Client: The target is the uncharacterized Bacillus anthracis protein pXO2-32: CGGSSVPYKKDDTYKDSKDNFITITAENEWRVKGSQNSEANYKVESTEYKGDSHSVVAISVKEKINGSDPLLVVNDYHYYILSPRENGFSLTPIGTSHPNSAQWKEFQEGFKGANDKEEFLKKEVANVNKQNIFKKTN

The starting nanobody is: EVQLLESGGGEVQPGGSLRLSCAASGFTFSRYVMSWYRQAPGKQREWVSTIFSDGRTNYAESVKGRFTISRDNAKNTLYLQMSSLRAEDTAVYYCAKLDVVERILGIYEIIGVYWGQGTLVTVKP

Modelled complex:
């Protein structure tokens, strides 16, 4: 019953301003096509790190569709704050491309110690200049 | 000034092994994504392998299981250990420094590439 922050209606498609396309293929799976011929199936998992409307998801590359992509690494695992937006959502990375990094550990400790989990997540989103806003394309 | 100098190429019999090295200077080696590319006669340059600053690696399917990319950040050196070499591996091998920007979902944009001179690997028929 409501409260899932992960988009899960099958076949919904979203696009950001850089022409990265996300198609929901299952509750915890996305097909992602990037603007530089990067295309892969991704696994998307909820985590315990959530507030009222913001939540952390763990996203990993499950399977490359374009096997020649030199920079897309299967099983890379990244954490994002998934934030609601009008007609879509945004993804805000936690740390860089280091899935078991000190930044993730610091985030976990900060979240655990926060009195207001939702406000903590909102502050983390506001501290990062780079975030991708994905708008539903129908 | 970015400088990349490959070495270790030569002639080898099928099934043989070679270790390529790339000495890097003019930038903070440990912070950059490094790759090997190769170009066979009459062909376009193709990607072989990538190593990220955090040590993650990626390989073209044609070399997976036979080639190993590695880096020694203390020595500013990139390596490619090649084994089980085949005639189709004959090419000039290039060390590359990739200037990249991570966009989202592990998708990177390459915004610059710096090439070495290349080192020739010949696998005898």
């Amino acid at each position: 019953c409501g409260g899932s922050s992960v988009p899960y209606k099958k076949d919904d498609t979203y696009k950001d301003s850089k022409d990265n396309f996300i198609t929901i293929t299952a509750e915890n799976e996305w097909r992602v096509k990037g603007s530089q011929n990067s295309e892969a199936n991704y696994k998307v998992e909820s985590t315990e790190y959530k507030g009222d409307s913001h939540s952390v998801v763990a996203i990993s590359v499950k399977e490359k569709i374009n096997g020649s992509d030199p920079l897309l690494v299967v099983n890379d695992y990244h954490y994002y704050i998934l934030s609601p937006r009008e007609n879509g959502f945004s993804l805000t990375p936690i740390g860089t491309s280091h899935p078991n990094s000190a930044q993730w550990k610091e985030f976990q400790e900060g979240f655990k110690g926060a009195n207001d989990k939702e406000e903590f997540l909102k502050k983390e989103v506001a501290n990062v200049n780079k975030q991708n806003i994905f708008k539903k394309t129908n | 000034e970015v400088q990349l100098l490959e070495s270790g190429g030569g002639e080898v019999q099928p099934g043989g092994s070679l270790r390529l090295s790339c000495a890097a200077s003019g930038f903070t080696f440990s912070r950059y994504v490094m790759s090997w590319y190769r170009q066979a006669p009459g062909k376009q340059r193709e990607w072989v392998s990538t190593i990220f600053s955090d040590g993650r690696t990626n390989y073209a399917e044609s070399v997976k299981g036979r080639f190993t990319i590695s880096r020694d950040n203390a020595k500013n050196t990139l390596y490619l250990q090649m084994s089980s070499l085949r005639a189709e591996d004959t090419a000039v091998y290039y060390c590359a420094k990739l200037d990249v920007v991570e966009r989202i979902l592990g998708i990177y944009e390459i915004i610059g590439v710096y090439w070495g001179q290349g080192t020739l690997v010949t696998v005898k028929p």

Where do they meet?

Consultant: CDR3 lies across the target's strands, setting Ile104 and Leu105 against a largely hydrophobic patch that includes target Tyr80 and Leu91. CDR2 and other CDR3 residues surround a target loop containing Pro70, Leu71 and Val73. All structures and outcomes here are predictions, with no measurements behind them.

Client: What about Ser53→Pro/Thr57→Ile/Ile107→Leu in the nanobody? In CDR2, Ser53 has no stable partner and Thr57 grazes target Val73; in CDR3, Ile107 rests on target Ser38.

Consultant: This variant is predicted to bind better and becomes the reference. Leu107 reaches target Asn20 and Leu72, while the CDR2 mutations add no contacts. Leucine's shape may fit better, but the three mutations share the result.

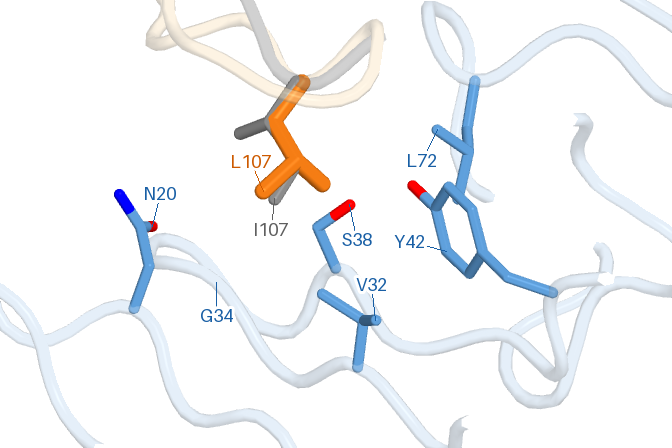
Ile107→Leu, with the old side chain gray, the new one orange, and target residues including Asn20, Ser38 and Leu72 blue. Only one of the repeated predictions is pictured each time, with dashes for its possible hydrogen bonds; the text goes by what most predictions agree on, which may be fewer bonds.

Client: And Asn58→Asp in CDR2? Asn58 hydrogen-bonds to the backbone of target Asp69, Pro70 and Leu72, and touches Val73.

Consultant: Predicted affinity decreases. Asp58 keeps Val73 and forms a salt bridge with target Lys64, but the backbone bonds disappear. Aspartate lacks the amide's hydrogen-bond donor, which probably matters more than the added charge pair.

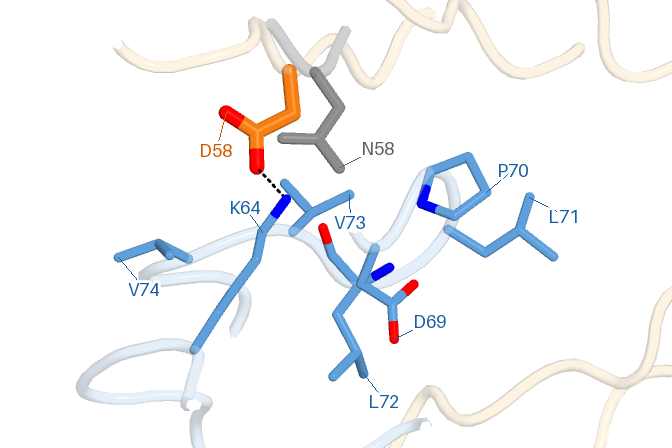
Asn58→Asp beside target Lys64 and the loop from Asp69 to Val74.

Client: What does Leu107→Ile do alone? Leu107 lies against target Asn20 and Leu72.

Consultant: Predicted binding is about the same, so leucine stays. Ile107 brushes those residues and several neighbors. Either isomer seems acceptable, which cautions against crediting this position alone for the earlier gain.

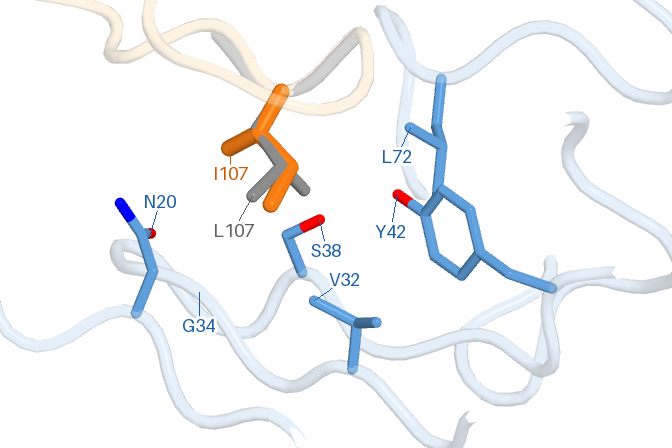
Leu107→Ile among target Asn20, Ser38 and Leu72.

Client: How about Val100→Ile/Ile104→Val/Leu107→Ile in CDR3? On the target, Val100 meets Leu71; Ile104 meets Tyr80, Leu91, Asn132 and Phe134; Leu107 meets Asn20 and Leu72.

Consultant: It is predicted to bind worse. Ile100 keeps Leu71, Val104 trades Leu91 and Phe134 for Asn20, and Ile107 shifts to target Ser38. Thinner hydrophobic packing may contribute, though no mutation is isolated.

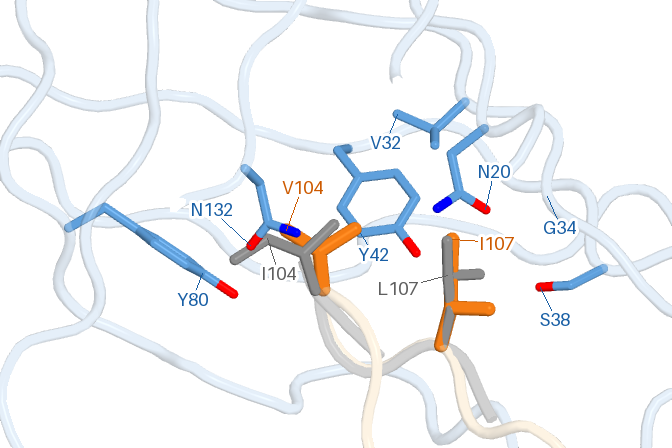
Ile104→Val/Leu107→Ile with target Asn20, Ser38, Tyr80 and Asn132.

Client: Tyr108 in CDR3 leans on target Leu71. What happens with Tyr108→Trp?

Consultant: Predicted affinity hardly moves, and tyrosine is retained. Tryptophan covers the same leucine, suggesting that either aromatic ring supplies enough surface.

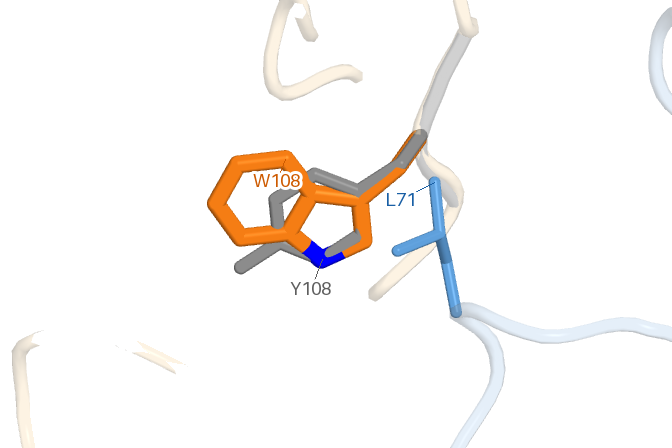
Tyr108→Trp next to target Leu71.

Client: And Val33→Thr/Arg103→Gly/Ile104→Val? Val33 in CDR1 skims target Leu71, Arg103 in CDR3 skims target Lys18, and Ile104 occupies the hydrophobic patch.

Consultant: The prediction is essentially unchanged, as is the reference. Thr33 still skims Leu71, Gly103 has no lasting contact, and Val104 keeps isoleucine's partners this time. Valine apparently can serve here.

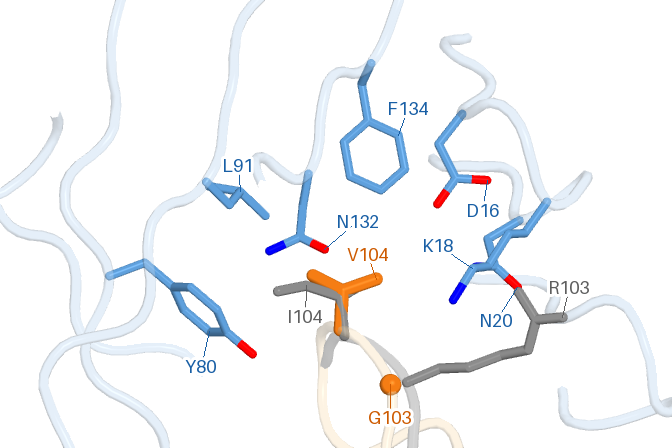
Arg103→Gly/Ile104→Val near target Lys18, Tyr80, Leu91 and Phe134.

Client: What of Ile57→Thr, where isoleucine only grazes target Val73?

Consultant: There is no appreciable predicted change, so Ile57 remains. Threonine makes no consistent contact, as suits a seemingly peripheral position.

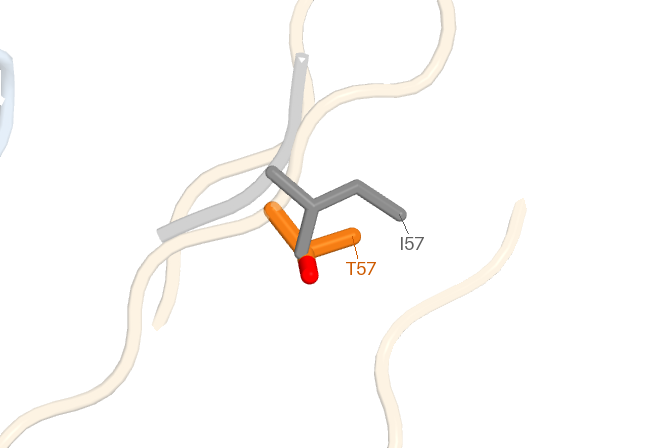
Ile57→Thr, with no target residue near enough to draw.

Client: And Ile104→Thr? Ile104 sits against target Tyr80, Leu91, Asn132 and Phe134.

Consultant: That brings a large predicted loss. Thr104 hydrogen-bonds to Asn132 and keeps Phe134 but leaves Tyr80 and Leu91; framework Trp47 also loses target Ser68 and Asp69. Threonine is about valine's size, so polarity is the likely problem: a hydroxyl is costly to bury among hydrophobic groups.

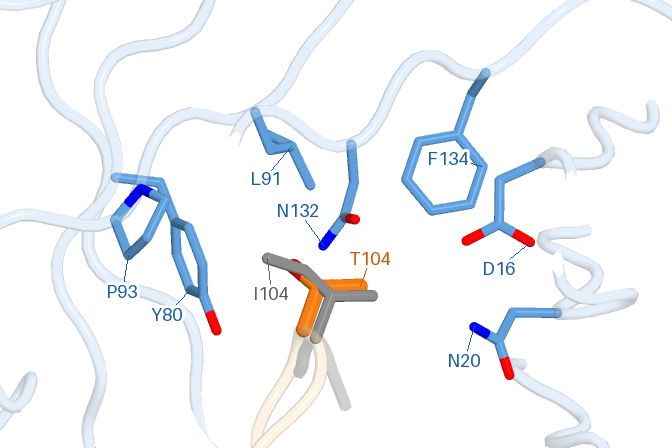
Ile104→Thr among target Tyr80, Leu91, Asn132 and Phe134.

Client: How does Val101→Arg/Arg103→Leu/Leu107→Ile fare? Val101 in CDR3 has no regular partner, Arg103 brushes target Lys18, and Leu107 contacts target Asn20 and Leu72.

Consultant: It is less likely to bind, by the model. Neither Arg101 nor Leu103 engages the target, and Ile107 moves to target Ser38. Nanobody Leu105 loses target Ile22, and Ile110 loses its backbone hydrogen bond to target Gln36, so the combination may displace CDR3.

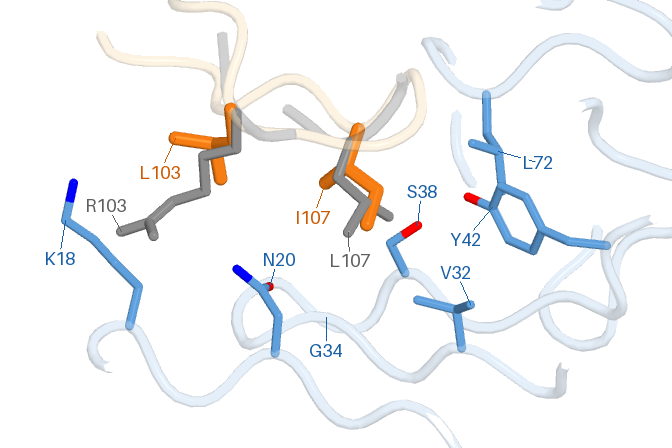
Arg103→Leu/Leu107→Ile with target Lys18, Asn20, Ser38 and Leu72.

Client: And Arg103→Leu/Ile111→Leu/Val113→Ile? Of these CDR3 residues, only Arg103 reaches the target, lightly, at Lys18.

Consultant: A slight predicted gain makes this the reference. None of the new side chains holds a target contact, so contacts don't explain it. Removing a positive charge near Lys18 might help, although earlier variants that removed it show no gain.

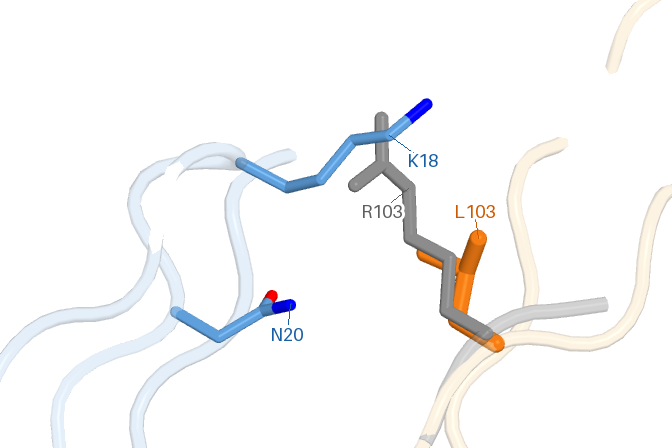
Arg103→Leu near target Lys18 and Asn20.

Client: What about Glu102→Tyr in CDR3? Glu102 just reaches target His78 and Ser97.

Consultant: Predicted affinity increases slightly, and this becomes the reference. Tyr102 grazes target His78 and Tyr80. Elsewhere, nanobody Leu98 gains target Leu71, while nanobody Asp54 loses a hydrogen bond to target His98. A neutral ring may suit the patch's edge better than a carboxylate.

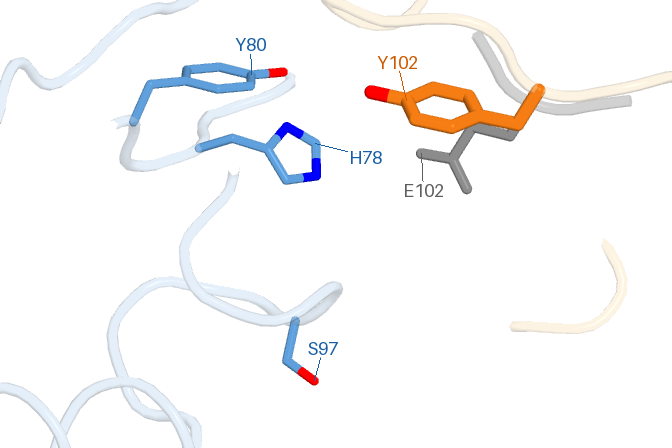
Glu102→Tyr beside target His78, Tyr80 and Ser97.

Client: And Ile104→Val alone? Ile104 still contacts target Tyr80, Leu91, Asn132 and Phe134.

Consultant: It is predicted to bind about equally well, and isoleucine stays. Val104 keeps only Tyr80 and Asn132, while nanobody Arg56 and Tyr102 gain hydrogen bonds to target His98 and Ser97, respectively. These may offset the smaller side chain's reduced packing.

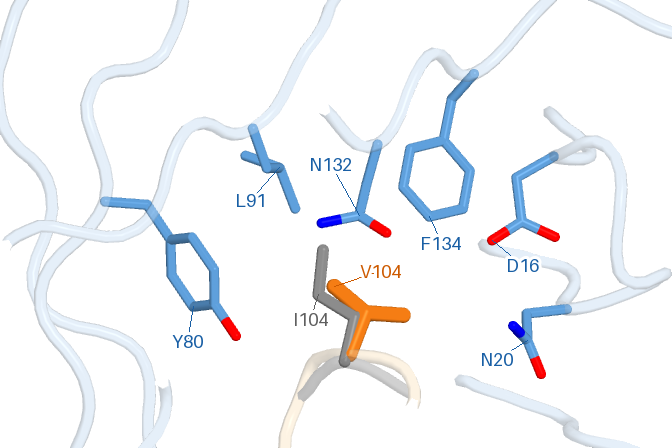
Ile104→Val with target Tyr80, Leu91, Asn132 and Phe134.

Client: What follows from Leu98→Met/Ile104→Leu/Ile110→Lys in CDR3? Leu98 and Ile110 touch target Leu71, Ile110's backbone bonds to target Gln36, and Ile104 covers the patch.

Consultant: It is predicted to impair binding slightly. Met98 moves to target Pro70, Leu104 keeps the same partners, and Lys110 retains its contacts and also lies along Gln36. Nanobody Val100 loses Leu71 and Leu105 loses target Ile22, so looser packing is a plausible cause.

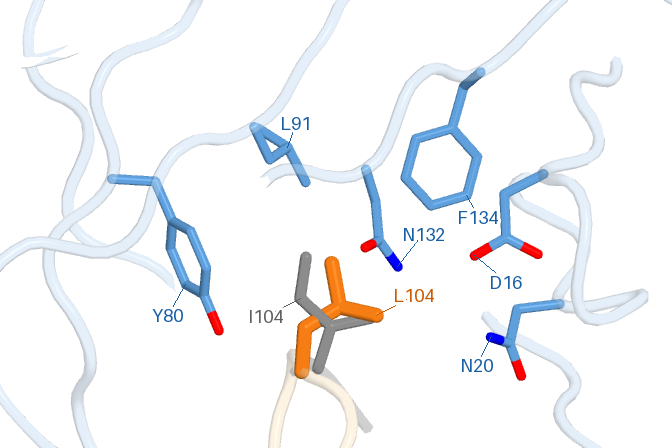
Ile104→Leu amid target Tyr80, Leu91, Asn132 and Phe134.

Client: Val100 rests against target Leu71. What about Val100→Trp?

Consultant: Predicted affinity decreases sharply. Trp100 still touches Leu71, but nanobody Ile104 loses target Leu91. The bulky ring probably crowds a space sized for valine and disturbs how CDR3 sits.

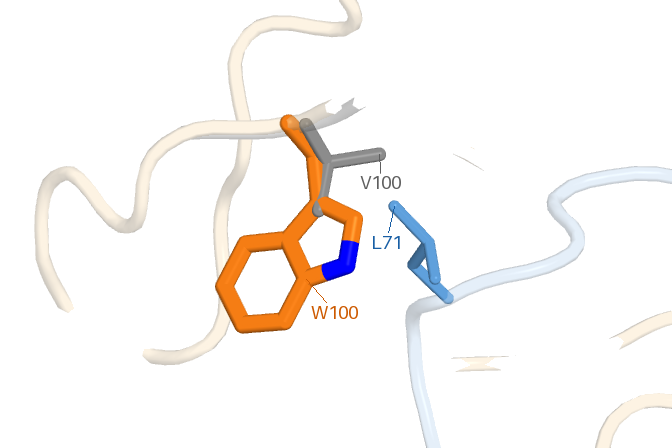
Val100→Trp beside target Leu71.

Client: And Ile57→Thr/Leu107→Ile/Gly112→Pro? Ile57 grazes target Val73, Leu107 meets target Asn20, Gly34 and Leu72, and Gly112 in CDR3 has no stable partner.

Consultant: This is far less likely to bind, by the model, and no reliable arrangement emerges from which to read contacts. The first two mutations are each neutral on an earlier reference, so suspicion falls on proline, whose ring may forbid a backbone shape that glycine allows.

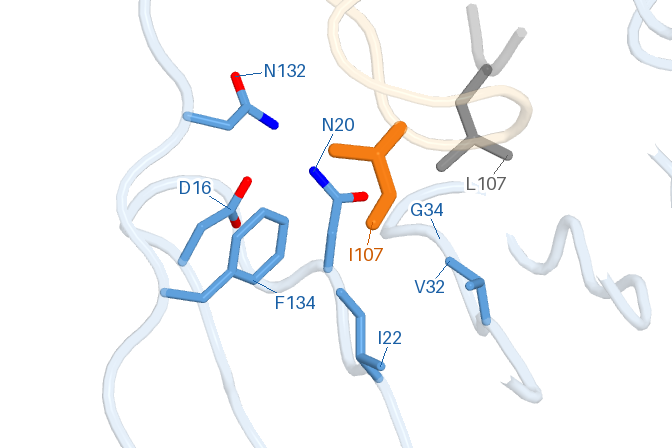
Leu107→Ile with target Asn20, Ile22, Val32 and Gly34.

Client: How about Leu98→Phe/Tyr108→Leu/Glu109→Tyr in CDR3? Leu98 and Tyr108 contact target Leu71, and Glu109 brushes target Gln36.

Consultant: It is predicted to bind much worse. Phe98 shifts to target Pro70, Leu108 keeps Leu71, and Tyr109 settles against Gln36, while nanobody Val100 loses Leu71. Together the mutations seem to disrupt the cluster around that leucine.

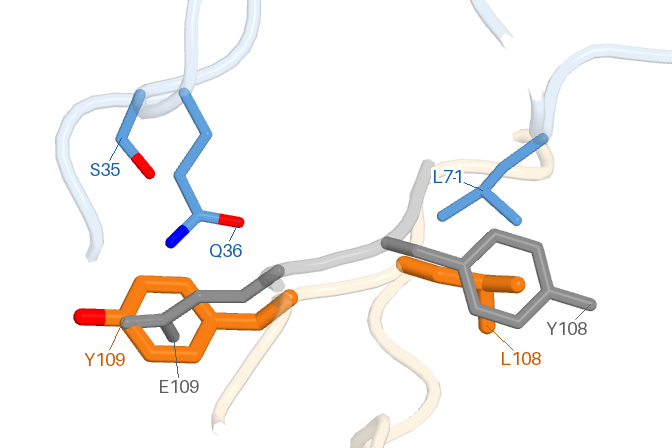
Tyr108→Leu/Glu109→Tyr near target Ser35, Gln36 and Leu71.

Client: Which design ranks highest overall?

Consultant: The one carrying Ser53→Pro/Thr57→Ile/Glu102→Tyr/Arg103→Leu/Ile107→Leu/Ile111→Leu/Val113→Ile. It is predicted to bind far better than the start, with a confidently modelled interface. Its sequence is: EVQLLESGGGEVQPGGSLRLSCAASGFTFSRYVMSWYRQAPGKQREWVSTIFPDGRINYAESVKGRFTISRDNAKNTLYLQMSSLRAEDTAVYYCAKLDVVYLILGLYEILGIYWGQGTLVTVKP

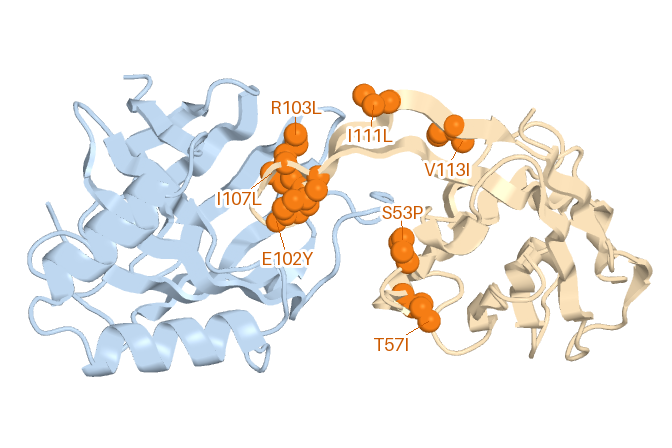
The whole final complex, with the target pale blue, the nanobody pale orange, and side chains that differ from the start as orange spheres.

Client: What does this target want from a binder?

Consultant: On the strands, the predictions favor aliphatic side chains: isoleucine or valine at nanobody position 104, leucine or isoleucine at 107, and Leu105, never varied here, whose backbone also bonds to target Tyr42 and Tyr80.

Around target Leu71 they favor a hydrophobic cluster of nanobody Phe52, Leu98, a compact Val100, an aromatic residue at 108, and Ile110. Nanobody Trp47 covers the same loop, Thr50 and Asn58 hydrogen-bond to its backbone, and Arg56 pairs with target Asp76. Tyrosine at nanobody position 102 adds a small predicted benefit.

In the binder, the predictions disfavor polar threonine at 104, aspartate at 58, tryptophan's bulk at 100 and, probably, proline at 112.